# Designing a nanobody against an ArsR-type helix-turn-helix domain

The target, an HTH arsR-type domain-containing protein from Kiloniella (possibly one domain of it): MSNIFKTLGDEGRLRLCLCCFQNPCSVSELSEATGQSQSLTSHNLRHLRDARILVSKKVGRQVHYELADDHIRHVIADMAHHVLEVHD

The starting nanobody: QVQLVESGGGLVQAGGSLRLSCAASGYTDSIFAMGWFRQAPGKEREGVAAMFLFSGLTLYADSVKGRFTISRDKGKNTVYLQMDSLKPEDTATYYCAALSPYGPSLKFDQWGQGTQVTVSS

Structure prediction before any mutation:
């Protein structure tokens, strides 16, 4: 459990998760949406996949990423709601 | 820099509706999220609704869930807040906010001037 929170404790990785919230996304789409380089995006996506926060699938010649399950989705959504209500 | 301009505020009776608009201009290419916050006199500013523009994920404060709807124009950097079933406790100054592309935290750091919403009983 602590490894999941440690992995999510990076702004770049958290932004990638928020981008994948509804639909599977390619590395190129995620790089563009977050403003991270393709190499940094790929590195962060591997980190998230290894922590089982994201899963990957091959779609033609591309790899797409999505949130691993509804549990991960709920954790991220609940924390986003908390941050919205407890505005800093 | 991004400029945010709210419009659509006003006076409305309880149970009524208003639609707020927020137009973003300037360096808008990578706005990550837009949201609505409100502040009543003597109270802290609170989040009302937010949208992450790439994924379409929307968030609502519990106090407005089911009554307020955040939406956007396709292909534009304009977001809306549809406010239905308005209550006197919804009376506040409403601010549009954006999460900038370079913020080190997922924190809204670009703010509009605000628009007044007053709900009379």

The site is mostly helical. One target helix presents E11, L14, R15, L18 and C19, followed by a loop with F21, Q22 and C25. A33 and T34 lie to one side, and a C-terminal stretch from A77 to V86 lies to the other. The nanobody starts with F32 of CDR1 and much of CDR2 around L18 and C19, CDR3 beside R15, and framework residues F37 and G47 against L84. Numbering is sequential along each chain and follows no antibody scheme.

All structures and binding effects here come from computation, with nothing measured. Each candidate is built on and compared with the reference, meaning the best design so far.

## CDR1, CDR2 and the surface around C19

F54Y+L59F is predicted to destabilize the complex severely. In the reference, CDR2's F54 lies on target C19, C25 and A33, and L59 rests on A80. The candidate has no reliable binding pose, so its new contacts are unknown. An added hydroxyl at 54 or a ring at 59 may fit poorly against these small residues, but the two effects cannot be separated.

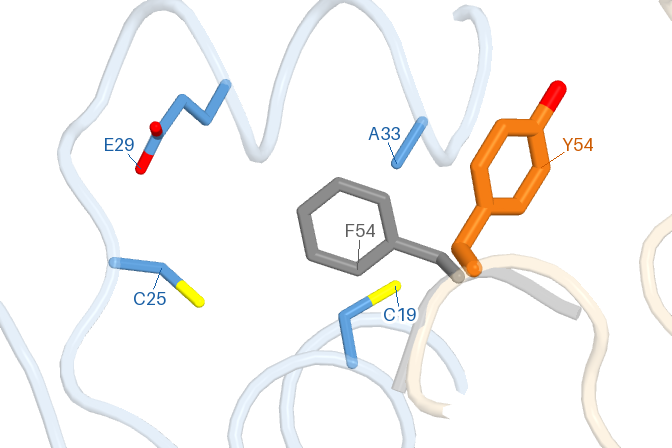
F54Y laid onto the reference pose near target C19, C25, E29 and A33, with the old side chain gray, the new one orange and target residues blue. Only one of the repeated predictions is pictured each time, with dashes for its possible hydrogen bonds; only those that persist from model to model count as bonds in the text.

With F32D, the modelled interaction gets much weaker. The binder's F32 covers target R15, L18 and C19, and without it no dependable pose emerges. Aspartate might look like a partner for R15, but it probably leaves the hydrophobic surface uncovered and puts a charge where shedding water is costly.

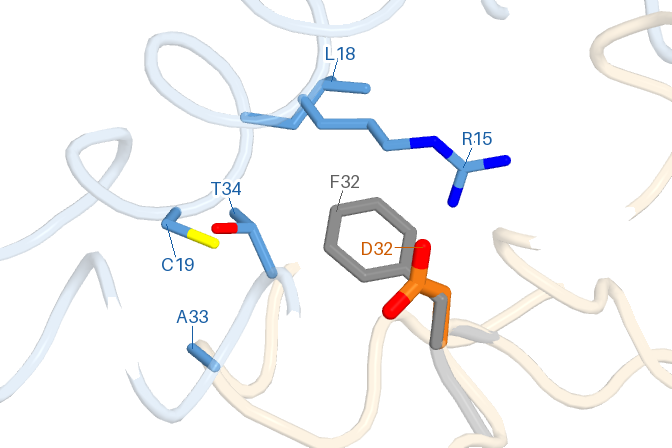
F32D laid onto the reference pose, with target R15, L18 and C19.

S100M ranks higher and becomes the reference. This CDR3 position only grazes target R15, as either serine or methionine, so the contacts do not explain the gain.

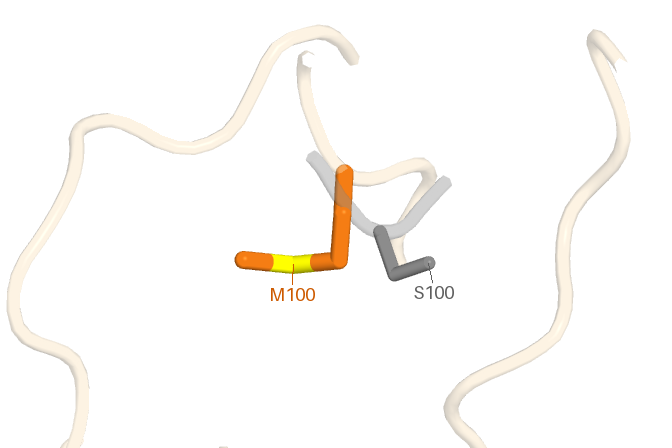
S100M, with no target residue close enough to be drawn.

F54M+L57I ranks far lower. The CDR2 residues it replaces cover the target's C19, C25 and A33 patch and its F21, and the candidate settles into no convincing pose. Both replacements are hydrophobic, which suggests that shape also matters in at least one of these spots.

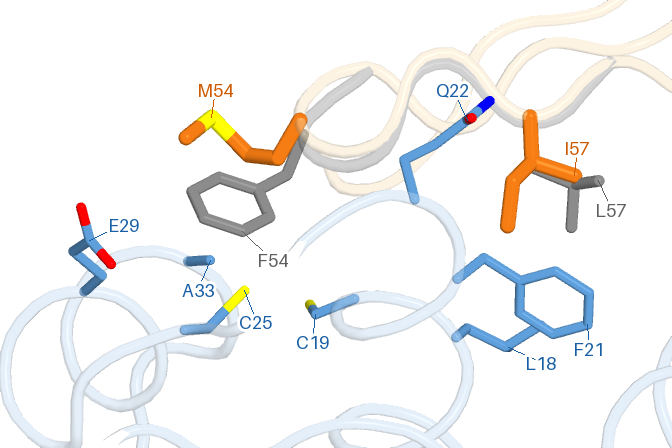
F54M+L57I laid onto the reference pose, near target C19, F21, C25 and A33.

F32H+G103S+P104D is predicted to destabilize the complex strongly. H32 hydrogen-bonds to target R15 and still lies against it, but gives up the phenylalanine's contacts with L18 and C19. In CDR3, S103 makes no lasting contact where glycine skimmed R15, and D104 is as marginal to E11 as proline was. Lost hydrophobic cover at 32 would agree with F32D, though the CDR3 mutations may contribute.

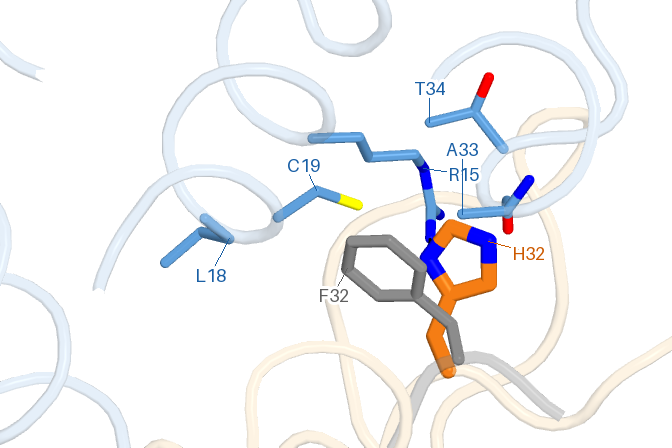
F32H beside target R15, L18 and C19.

For A50W+F54Y+L106K, the modelled interaction is again much weaker, and no pose can be trusted. In CDR2, a bulky tryptophan replaces an alanine that just reaches target L84, and tyrosine replaces the ring on C19. In CDR3, lysine replaces a leucine that sits on L14, R15 and L18, bringing a positive charge next to the arginine. Any of these could be responsible.

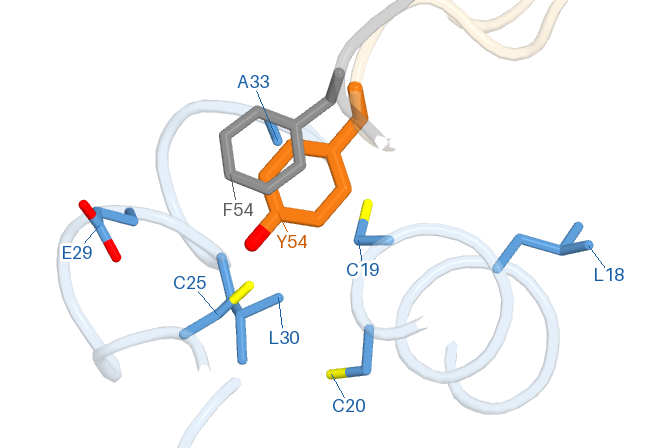
F54Y laid onto the reference pose, with target C19, C25, E29 and A33 among its neighbours.

## CDR3 along E11, R15 and T34

F52L+P101I+Y102G ranks far below the reference. In CDR2, L52 still touches target L18. I101 reaches T34 but lacks the proline's backbone hydrogen bond to R15, and G102 loses the tyrosine's light touch on R15. Elsewhere, binder F37 leaves L84 and S55 loses its hydrogen bond to the L18 backbone, suggesting that the wider interface has shifted.

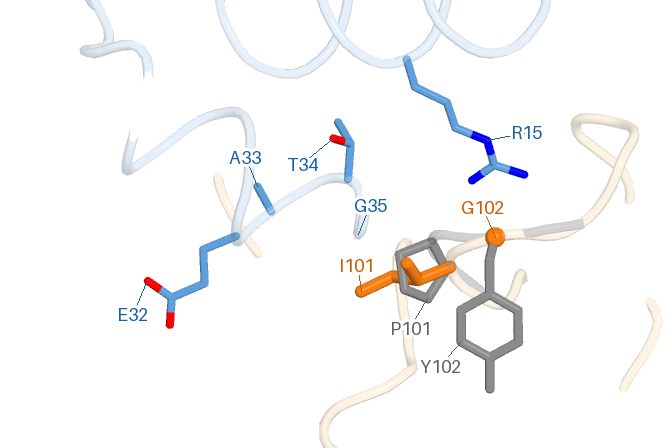
P101I+Y102G near target R15, A33 and T34.

P101I alone leaves the ranking essentially unchanged, and the reference stays. Here I101 keeps the backbone hydrogen bond to target R15 and adds packing on T34, while binder L59 loses contact with H81. The previous drop therefore seems to need F52L, Y102G or both.

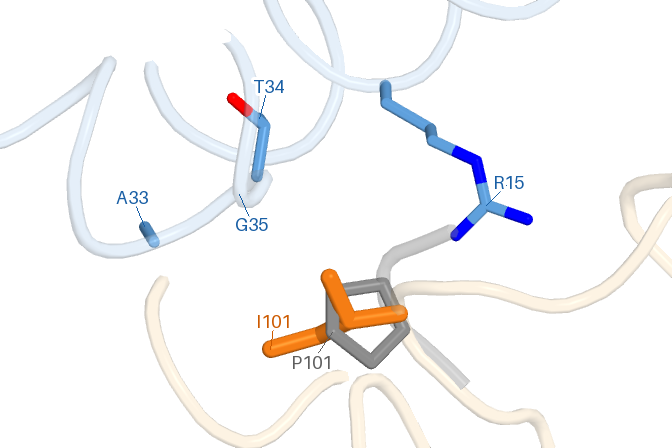
P101I with target R15, A33, T34 and G35.

L106Q is predicted to destabilize the complex greatly. The binder's L106 nestles against target L14, R15 and L18 while its backbone hydrogen-bonds to E11. Glutamine could in principle keep that backbone bond, yet no credible pose results. The likely problem is a polar amide on a surface suited to leucine, which would also fit the candidate containing L106K.

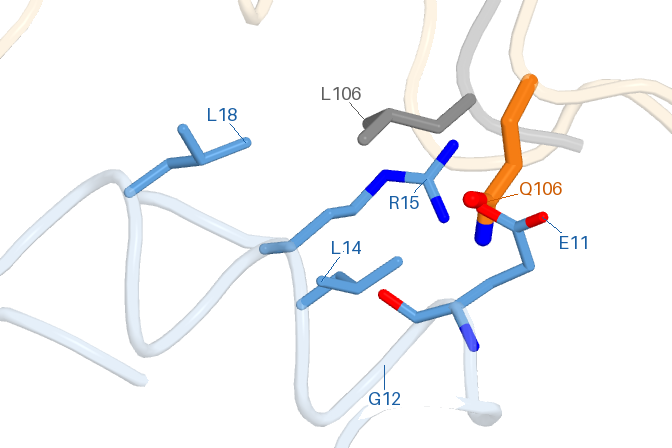
L106Q laid onto the reference pose, among target E11, L14, R15 and L18.

With F54V+G103S+S105R, the modelled interaction gets stronger, and all three mutations carry forward. The smaller V54 holds target C19 but covers less of the surrounding patch, while neighbouring S55 gains contact with F21. S103 now makes a backbone hydrogen bond to R15. Position 105 switches its backbone bond from R15 to E11, and L106 loses its own to E11. The rearranged CDR3 may account for the gain, but no mutation is isolated, and G103S also appeared in a much lower-ranked candidate.

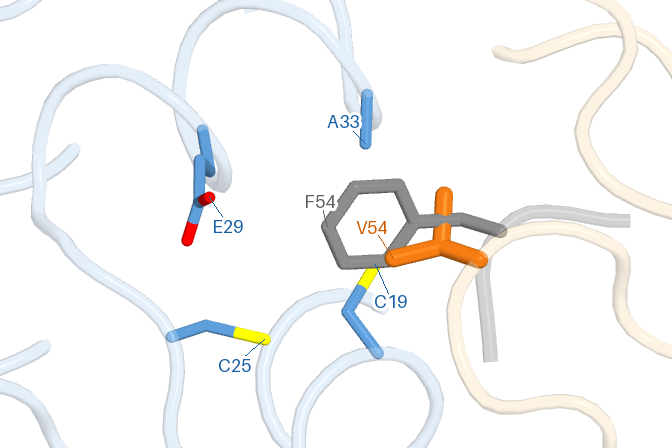
F54V beside target C19, C25, E29 and A33.

## CDR2 between L18, F21 and V83

F52I ranks much lower. In the current reference, the binder's F52 bridges target L18 and V83, whereas isoleucine reaches only L18. Other contacts go too: binder F37 with V86, S55 with F21, and L106 with L18. Framework D62 gains a backbone hydrogen bond to E85, but this brings two negative charges close together. The ring seems to hold two parts of the site in register, consistent with the candidate containing F52L.

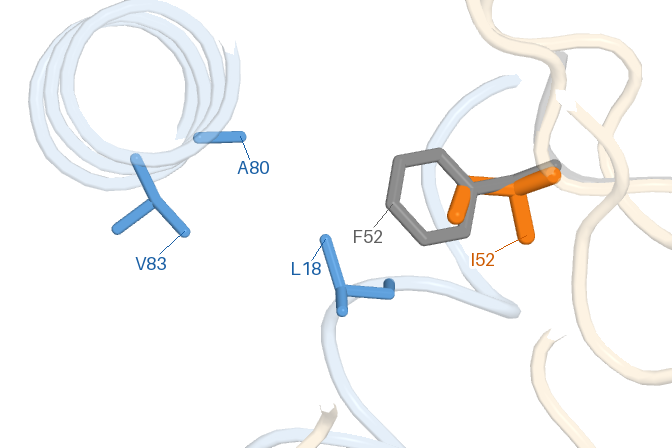
F52I with target L18, A80 and V83.

L57Y+S103D makes the modelled interaction far weaker. The reference has L57 on target F21 and the S103 backbone bonded to R15, but the candidate yields no reliable pose to compare. A hydroxyl in a nonpolar spot or a new charge in CDR3 could each be the cause.

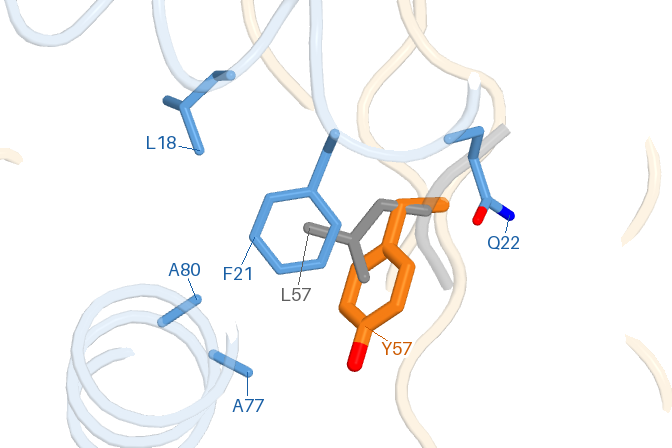
L57Y near target L18, F21, A77 and A80.

L57F+P101I is predicted to stabilize the complex and takes over as the reference. Where leucine touched only target F21, F57 spans L18, F21 and A77. I101 keeps the contact with T34 that proline makes in this background, and a backbone hydrogen bond to R15 now comes from M100 instead of position 101. Since P101I was neutral in an earlier reference, the broader packing of F57 is the likelier source of the gain.

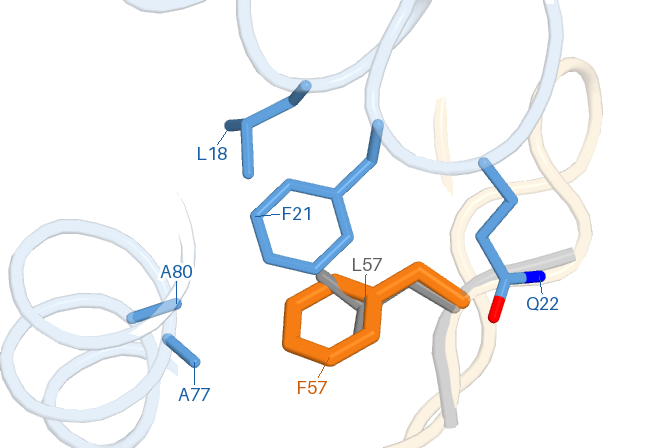
L57F with target L18, F21, A77 and A80.

F52W+M100L+R105K ranks lower. L100 and K105 preserve the backbone hydrogen bonds to target R15 and E11, respectively. W52, however, touches L18 without reaching V83. Binder F57 and L106 both come off L18, F108 comes off V83, and D62 approaches the like-charged E85. The larger ring may be wedging its neighbours away, although the CDR3 mutations are not ruled out.

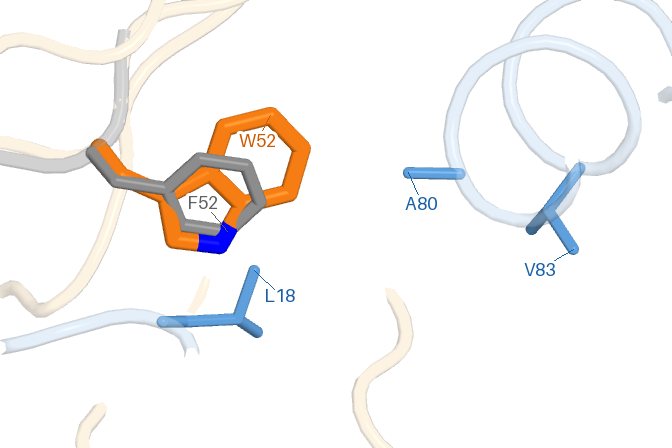
F52W between target L18, A80 and V83.

## The edges of the site at C25, R15 and Q22

V54F+L99N strengthens the modelled interaction and becomes the reference. The restored F54 adds target C25 to the C19 and A33 that valine touches in this background. In CDR3, N99 hydrogen-bonds to R15, which leucine only brushed. Binder F52 gains A80, and the R105 backbone switches from E11 to R15, while S55 loses its contacts with F21 and Q22. Fuller packing and a polar partner for the arginine are both plausible benefits, and neither is tested alone.

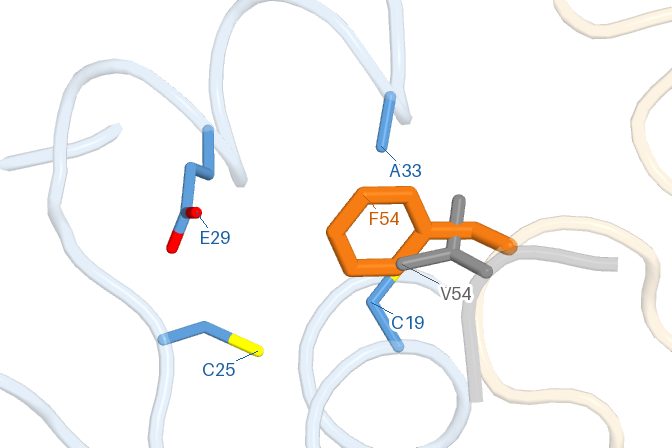
V54F with target C19, C25, E29 and A33.

G56Q+F57L+S103W is predicted to destabilize the complex, so it is not kept. Q56 has as little contact with target Q22 as glycine did, and W103 retains the backbone hydrogen bond to R15. The clear change is at 57, where leucine keeps F21 but lets go of L18 and A77. That supports the case for phenylalanine, though the other mutations could carry costs of their own.

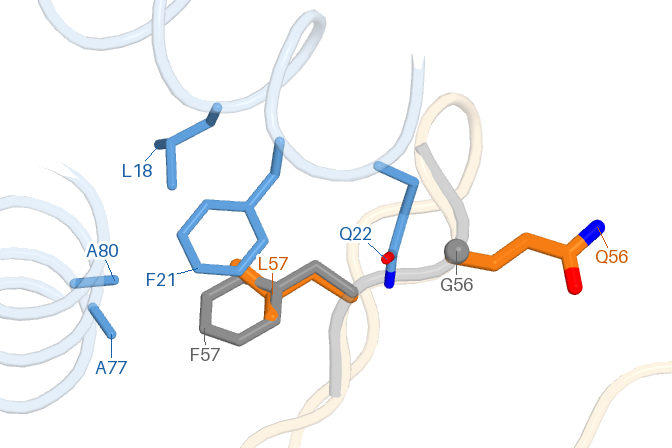
G56Q+F57L near target L18, F21, Q22 and A77.

## The whole interface

The best design overall is the reference produced by V54F+L99N: QVQLVESGGGLVQAGGSLRLSCAASGYTDSIFAMGWFRQAPGKEREGVAAMFLFSGFTLYADSVKGRFTISRDKGKNTVYLQMDSLKPEDTATYYCAANMIYSPRLKFDQWGQGTQVTVSS

It differs from the start by L57F+L99N+S100M+P101I+G103S+S105R, with position 54 back at phenylalanine. It ranks far higher than the starting nanobody, and its interface is predicted with confidence.

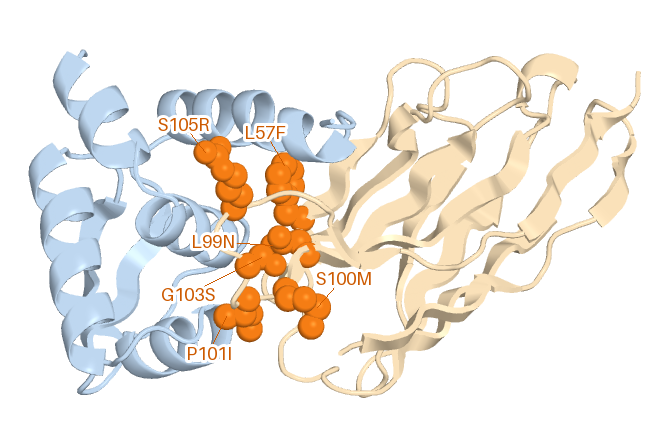
The final complex, with the target pale blue, the binder pale orange and side chains that differ from the start as orange spheres.

The predictions favor a hydrophobic cluster around target L18 and C19. Its best-supported members are binder F32, F52 and L106, each backed by a single mutation that ranks far lower. Phenylalanine also appears to suit 57, against L18, F21 and A77, and 54, against C19, C25 and A33, although valine is tolerated at 54. On the target's C-terminal stretch, the modelled interface uses binder L59, L106, F108 and F37 for nonpolar packing, with G47 bonded backbone to backbone with L84.

Around target R15, the predictions favor a CDR3 that offers hydrogen bonds, from N99 and the backbones of 100, 103 and 105. Side-chain preferences there are less certain, and the benefit of methionine at 100 remains unexplained.

The models argue against polar or charged residues at 32 and 106, and against smaller or larger substitutes for F52. Tyrosine at 54 or 57 also deserves caution, though it appears only alongside other mutations.